# Shaping a minibinder against a YbaB/EbfC family protein

The target is a YbaB/EbfC family nucleoid-associated protein from Aestuariivivens sediminis, or possibly one domain of it.

Target sequence: MFGDMMSMMGKLKETQKKVEETKRCLDTISINALSDDGNIKITITANRIIKDIDINDSLLQDKVQLEKDLIFTLNKAIEQATKVNETELAAVAKEGLPNIPGLDMFK

The starting design is an 80-residue minibinder: SPEYDFSDEESIRAFLRELIDYVMAFAGVVAEANGGKYSDEIKEILDRLEEVKDDDDEDPPEKGDRVERLVEKLLRAIFA

Folding the sequences together gives this model.
């Protein structure tokens, strides 16, 4: 009873340390999001911090189009970063605790 | 954890509280990886774990049995 739970706690503590490390490492993962025509490139981390916005000079002549394309591309960048974030956290959660089809986790 | 004395009731209670804290934190990571959502089943189990954590009057071996069952149920719901 308590022996199995103590082994479980050790695995949970190890997993929490890996989660914290993974969250820090997400700052080093960069994603590039492009507007449909490629005239805007946004570089964002997997923690959703924007590192760079690169706008083709052709858009500087059309404020309305620039604003529309920028909003769209920003939201696309956030979505892509979120997917990477969630995928990495899911991976570390699954690796931290073994699958329990039987009693292996409790032994 | 080398710091728990399972012959001592206060040590058992401290262990169970810490285990519940870590299990709930793990469920939080799983929810974070899933758009911040818990299933209704997982939410119910977490509520029961919180109740058990706050129940200091229960006999420690019985509390240990209940926590173990809830943790197993939670992990099965997470990985199902």
């Amino acid at each position: 009873m308590f022996g199995d739970m103590m082994s479980m706690m050790g695995k949970l503590k190890e997993t929490q340390k890996k989660v914290e490390e993974t969250k820090r490492c997400l700052d080093t993962i960069s994603i590039n999001a492009l507007s449909d025509d490629g005239n805007i490139k946004i570089t964002i981390t997997a923690n959703r911090i924007i590192k760079d916005i690169d706008i083709n000079d052709s858009l500087l002549q059309d404020k309305v189009q620039l604003e529309k394309d920028l909003i769209f591309t920003l939201n696309k960048a956030i979505e892509q970063a979120t997917k990477v974030n969630e995928t990495e956290l899911a991976a570390v959660a699954k690796e931290g605790l073994p699958n329990i089809p039987g009693l292996d986790m409790f032994k | 954890s080398p710091e728990y004395d399972f012959s001592d009731e206060e040590s058992i209670r401290a262990f169970l509280r810490e285990l519940i804290d870590y299990v709930m934190a793990f469920a939080g990571v799983v929810a974070e990886a899933n758009g911040g959502k818990y299933s209704d089943e997982i939410k119910e189990i977490l509520d029961r774990l919180e109740e058990v954590k706050d129940d200091d009057d229960e006999d420690p071996p019985e509390k240990g049995d209940r926590v173990e069952r809830l943790v197993e149920k939670l992990l099965r719901a997470i990985f199902a």

The site has two parts: the target's methionine-rich, largely helical stretch from M1 to K23, and a later helical segment, E86 to G96, with the loop that follows it. The binder meets them mainly through its helices 1 and 3. All structures and binding outcomes here are computed, and none has been measured by experiment.

Each step makes one or more substitutions in the reference, the best design so far, and is compared with it.

## L75S

Binder L75, in helix 3, rests against target M8 and I100. What happens when a small, polar serine takes its place?

Computed binding holds level, and the starting design remains the reference. S75 touches target L103 instead, which suggests that the leucine's contacts are dispensable.

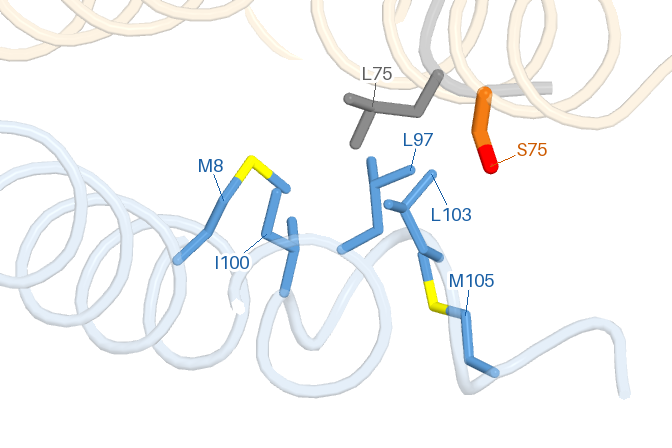
L75S near target M8, I100 and L103, with the old side chain gray, the new one orange and target residues blue. Only one of the repeated predictions is pictured each time, with dashes for its possible hydrogen bonds; the description keeps to bonds found in a majority of the models.

## I12L

In helix 1, binder I12 leans on target F2. Does it matter if its isomer leucine stands there?

It does: computed binding goes down sharply, and the substitution is dropped. The variant has no reliable modelled placement, so contacts cannot explain the loss. With size unchanged, side-chain shape is the likely issue.

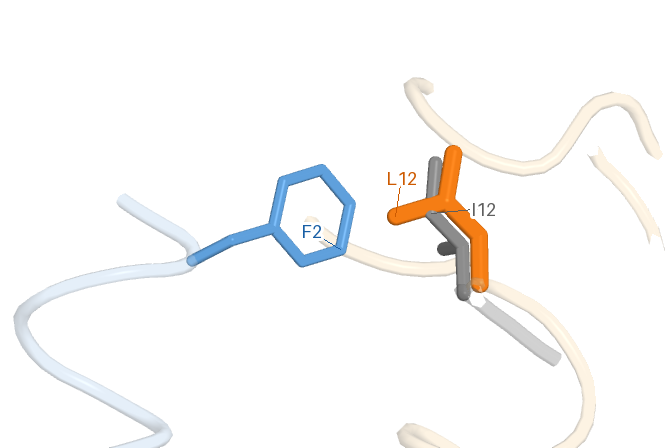
I12L beside target F2.

## F15L and F26Y

Binder F15 contacts target F2, M5, M6 and M9, while F26, further along helix 1, meets target L12, T15, A93 and L97. How does the design fare with leucine at the first position and tyrosine at the second?

It is a far poorer predicted binder and is set aside. No convincing complex emerges. Either losing a ring or adding a hydroxyl could disturb the packing, and this step cannot separate the two.

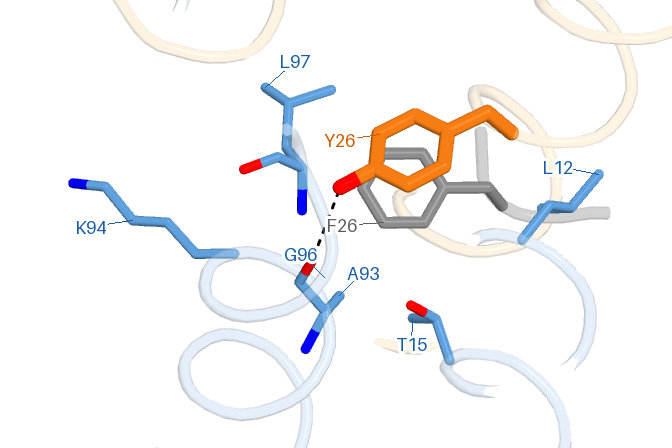
F26Y among target L12, T15, A93 and L97.

## S1D

The binder's first residue, S1, lies in a loop and only grazes target M6. What does a negatively charged aspartate do here?

Computed binding is essentially unchanged, so the reference stands. D1 makes no lasting contact with the target and probably lies too far out to matter.

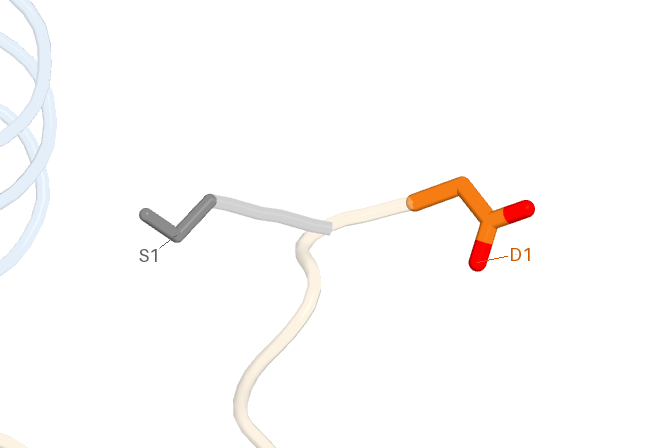
S1D, with the old binder laid onto the new pose and no target residue near enough to draw.

## L19I and A33S

On helix 1, binder L19 touches target M5 and M9, and binder A33 touches target L89 and A90. What follows when they become isoleucine and serine?

Computed binding goes down steeply, and neither is kept. The binder can no longer be placed with confidence. Branching close to the backbone may fit badly at 19, or a hydroxyl may be unwelcome in the nonpolar contact at 33.

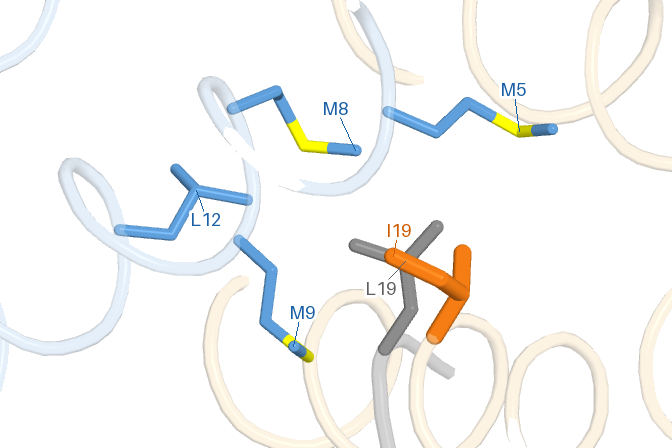
L19I near target M5, M8, M9 and L12.

## L19M

Suppose binder L19 alone changes, to flexible methionine. How does that suit its target neighbours, M5 and M9?

The result is a much poorer predicted binder, and leucine stays. Binder M19 reaches target M8 as well, but binder Y22 and V23 lose target L12, and binder A33 loses target L89. The longer side chain may shift how the whole helix sits.

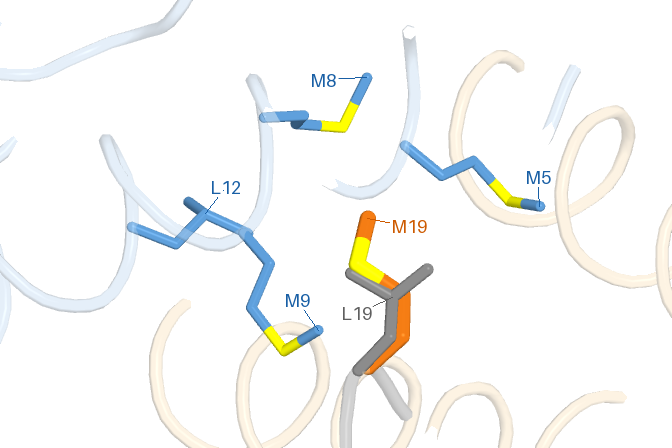
L19M with target M5, M8, M9 and L12.

## E68H and L75F

In helix 3, binder E68 touches target M1 and M5 and lies near the like charge of target D4. Binder L75 meets target M8 and I100. What do histidine at 68 and phenylalanine at 75 bring?

Computed binding goes up, and this design becomes the reference. H68 retains target M5, while F75 contacts target M8, L12 and L103. Relief of charge repulsion and fuller hydrophobic packing are both plausible reasons, but neither substitution is tested alone.

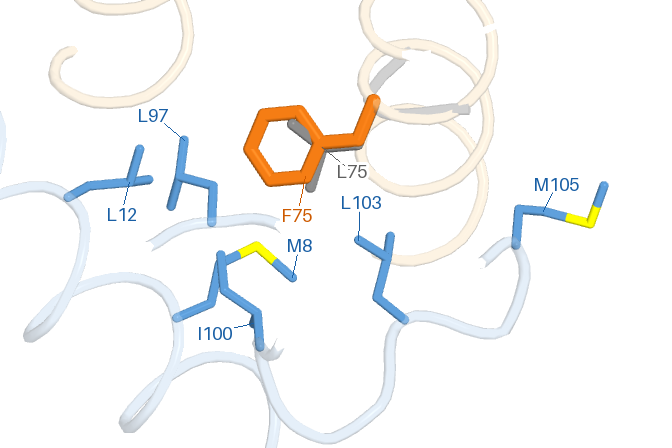
L75F amid target M8, L12, I100 and L103.

## E32Q and A33Y

Late in helix 1, binder E32 forms a salt bridge with target K23 and touches target L89. Binder A33 sits against target L89 and A90. What comes of neutral glutamine at 32 and tyrosine at 33?

This pair makes a far poorer predicted binder and is discarded. Q32 touches target E86 and Y33 touches target A90, but the salt bridge is gone, as is the backbone hydrogen bond from binder G35 to target E86. Lost charge, added bulk or both may be responsible.

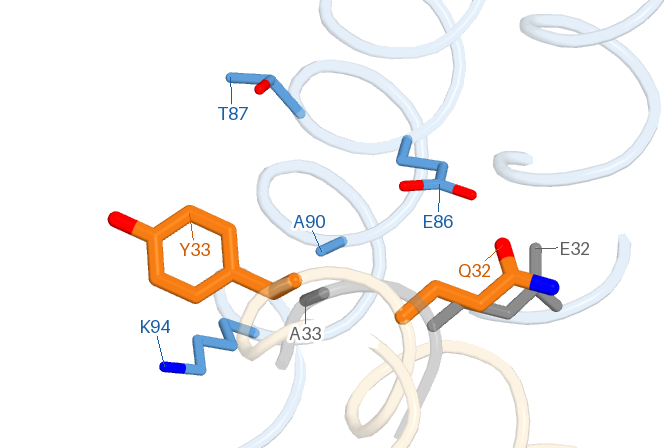
A33Y and E32Q near target E86, A90 and K94, with the old binder laid onto the new pose.

## V71A

Binder V71, in helix 3, contacts target M8. What is the effect of trimming it to alanine?

Computed binding hardly moves, and the reference keeps valine. A71 still reaches target M8, so the extra methyl groups seem to add little.

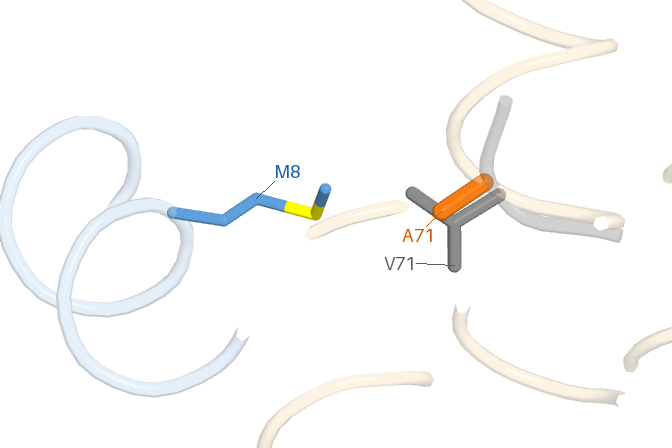
V71A beside target M8.

## F15G

The ring of binder F15 lies among target F2, M5, M6 and M9. How does the design respond to glycine, which has no side chain?

Computed binding goes down a long way, so F15 stays. No dependable bound arrangement is found. Glycine probably leaves a hole in the hydrophobic cluster and may also loosen helix 1.

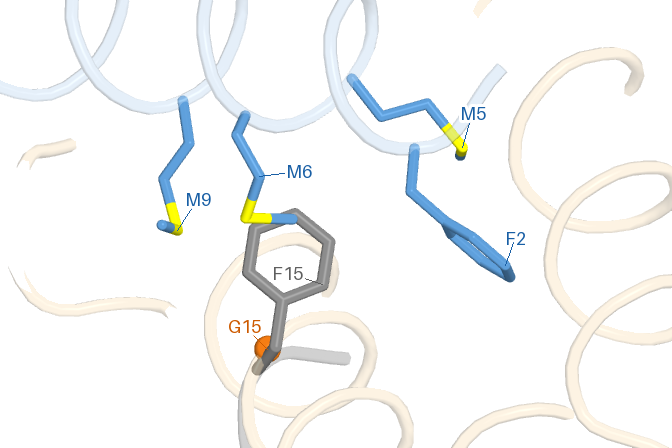
F15G among target F2, M5, M6 and M9.

## Y22Q

Binder Y22, in helix 1, lies along target M9, L12 and K13. What changes if glutamine replaces it?

The variant is a comparable predicted binder and is not carried forward. Q22 touches the same residues, suggesting that this position does not need a ring.

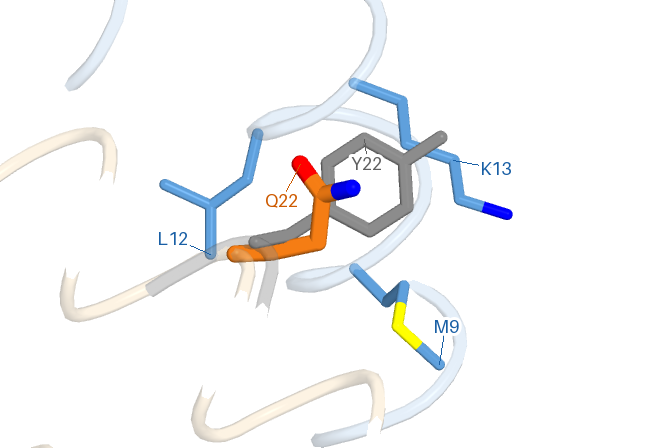
Y22Q alongside target M9, L12 and K13.

## F26Y

Binder F26 nestles against target L12, T15, A93 and L97. What does tyrosine do here on its own?

It gives a better predicted binder, the new reference. Y26 gives up target L97, keeps the other partners and forms a hydrogen bond to the backbone of target A93, a likely source of the gain. That points to F15L as the trouble in the earlier pair, although the reference has changed since then.

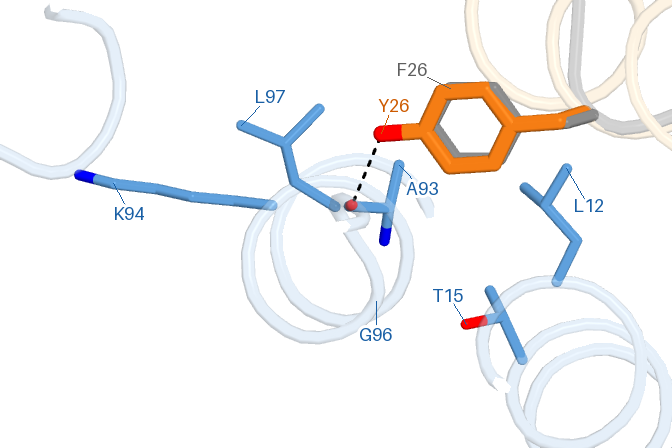
F26Y with target L12, T15, A93 and L97.

## G64Y

Binder G64, in helix 3, only brushes target M1, F2 and M5. What happens with a large tyrosine there?

Computed binding stays about where it was, and so glycine remains. Y64 presses against those residues and hydrogen bonds to the backbone of target M1. However, binder L16 loses target M5 and binder D65 loses target M1, so gains and losses may cancel.

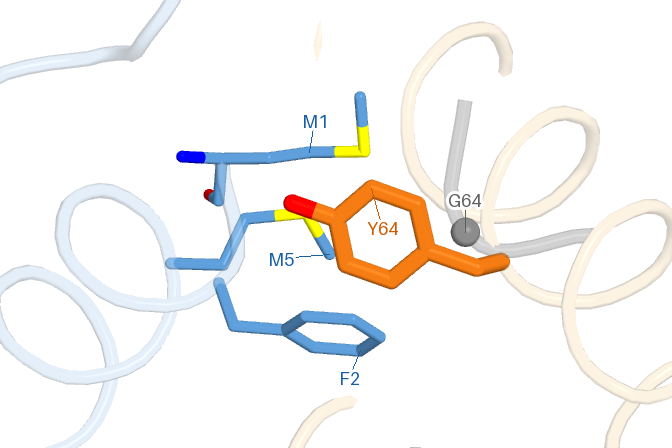
G64Y near target M1, F2 and M5.

## L19Q and F75I

Binder L19 contacts target M5 and M9, and binder F75 now meets target M8, L97, P98 and I100. Where do glutamine at 19 and isoleucine at 75 leave the design?

They leave it a much poorer predicted binder, and both are dropped. No trustworthy pose is available to inspect. A polar amide among methionines is a reasonable suspect, given the earlier sensitivity of position 19, but F75I may contribute.

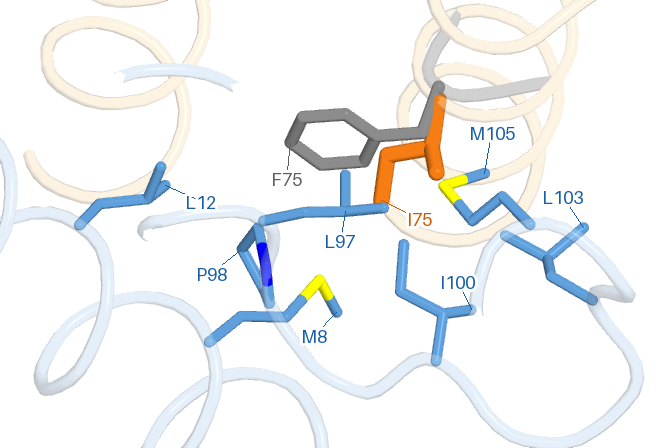
F75I near target M8, L97, P98 and I100, with the variant laid onto the earlier design's pose.

## G35S and D65E

The backbone of binder G35, in a loop, hydrogen bonds to target E86, while binder D65 in helix 3 touches target M1. Do serine at 35 and glutamate at 65 make a difference?

Computed binding is much the same, and the reference is retained. S35 keeps the backbone bond and adds its own to target E86, and E65 still touches target M1. The new bond may do little more than replace one with water.

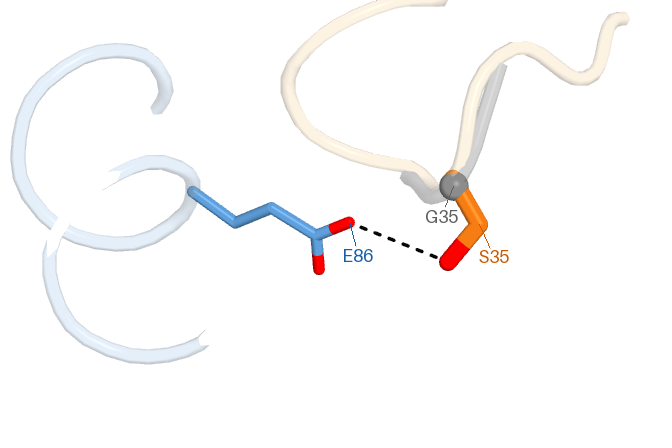
G35S beside target E86.

## F15M

Binder F15 sits against target F2, M5, M6 and M9. How does methionine serve in its place?

It yields a similar predicted binder, so the reference keeps F15. Binder M15 holds target F2, M6 and M9, though not M5. Its long, pliable side chain can probably fill space that glycine, and perhaps leucine, cannot.

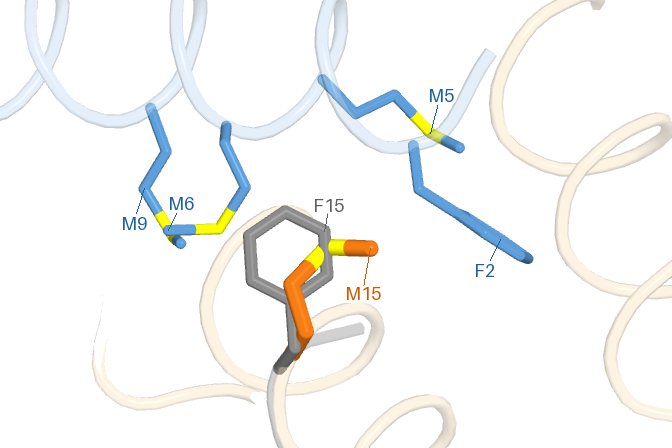
F15M among target F2, M5, M6 and M9.

## E72F and R76I

In helix 3, binder E72 touches target I100 and binder R76 touches target L103. What if both charged residues turn hydrophobic, as phenylalanine and isoleucine?

Computed binding remains steady, and neither is adopted. F72 stays on target I100, while I76 meets target F106. This target loop may offer little reward for more hydrophobic surface.

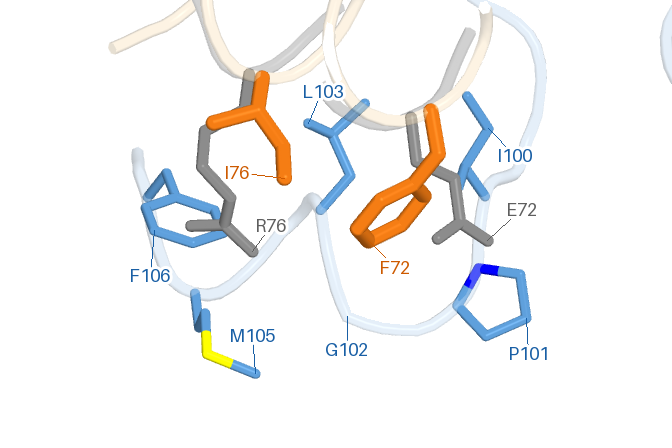
E72F and R76I near target I100, L103 and F106.

## The final design and what the target wants

The best design carries F26Y, E68H and L75F. It is a better predicted binder than the start, with a confidently modelled interface.

Final sequence: SPEYDFSDEESIRAFLRELIDYVMAYAGVVAEANGGKYSDEIKEILDRLEEVKDDDDEDPPEKGDRVHRLVEKLFRAIFA

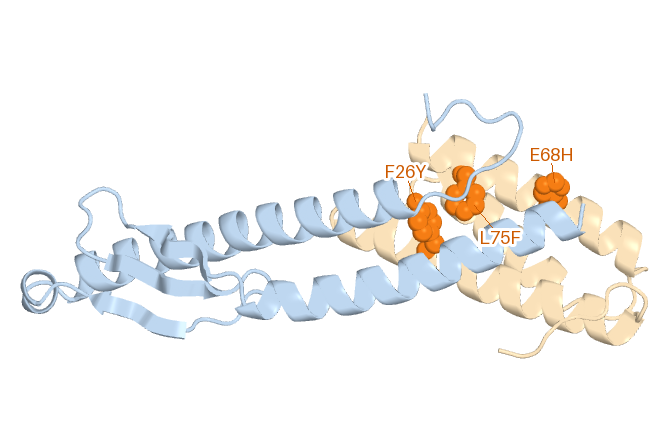
The final complex, with the target pale blue, the binder pale orange and the side chains that differ from the start as orange spheres.

The predictions favor a closely fitted hydrophobic face on helix 1 against target F2, M5, M6 and M9. On the binder, that means isoleucine at 12, phenylalanine or methionine at 15, and leucine at 19. At 26 they favor tyrosine, which combines ring packing with a hydrogen bond to the backbone of target A93. They also favor keeping binder E32, opposite target K23, together with the small A33, although neither is changed in isolation.

On binder helix 3, H68 and F75 are favored as a pair, removing an acid near target D4 and setting a ring between target M8 and the loop around target L97. Binder positions 1, 22, 35, 64, 65, 71, 72 and 76 tolerate the substitutions tried without clear gain, so an added contact need not raise computed binding.

The predictions disfavor removing the side chain at binder position 15, and also the seemingly mild I12L and L19M. Against this target's methionine-rich helix, hydrophobicity appears to help only when the shape fits too.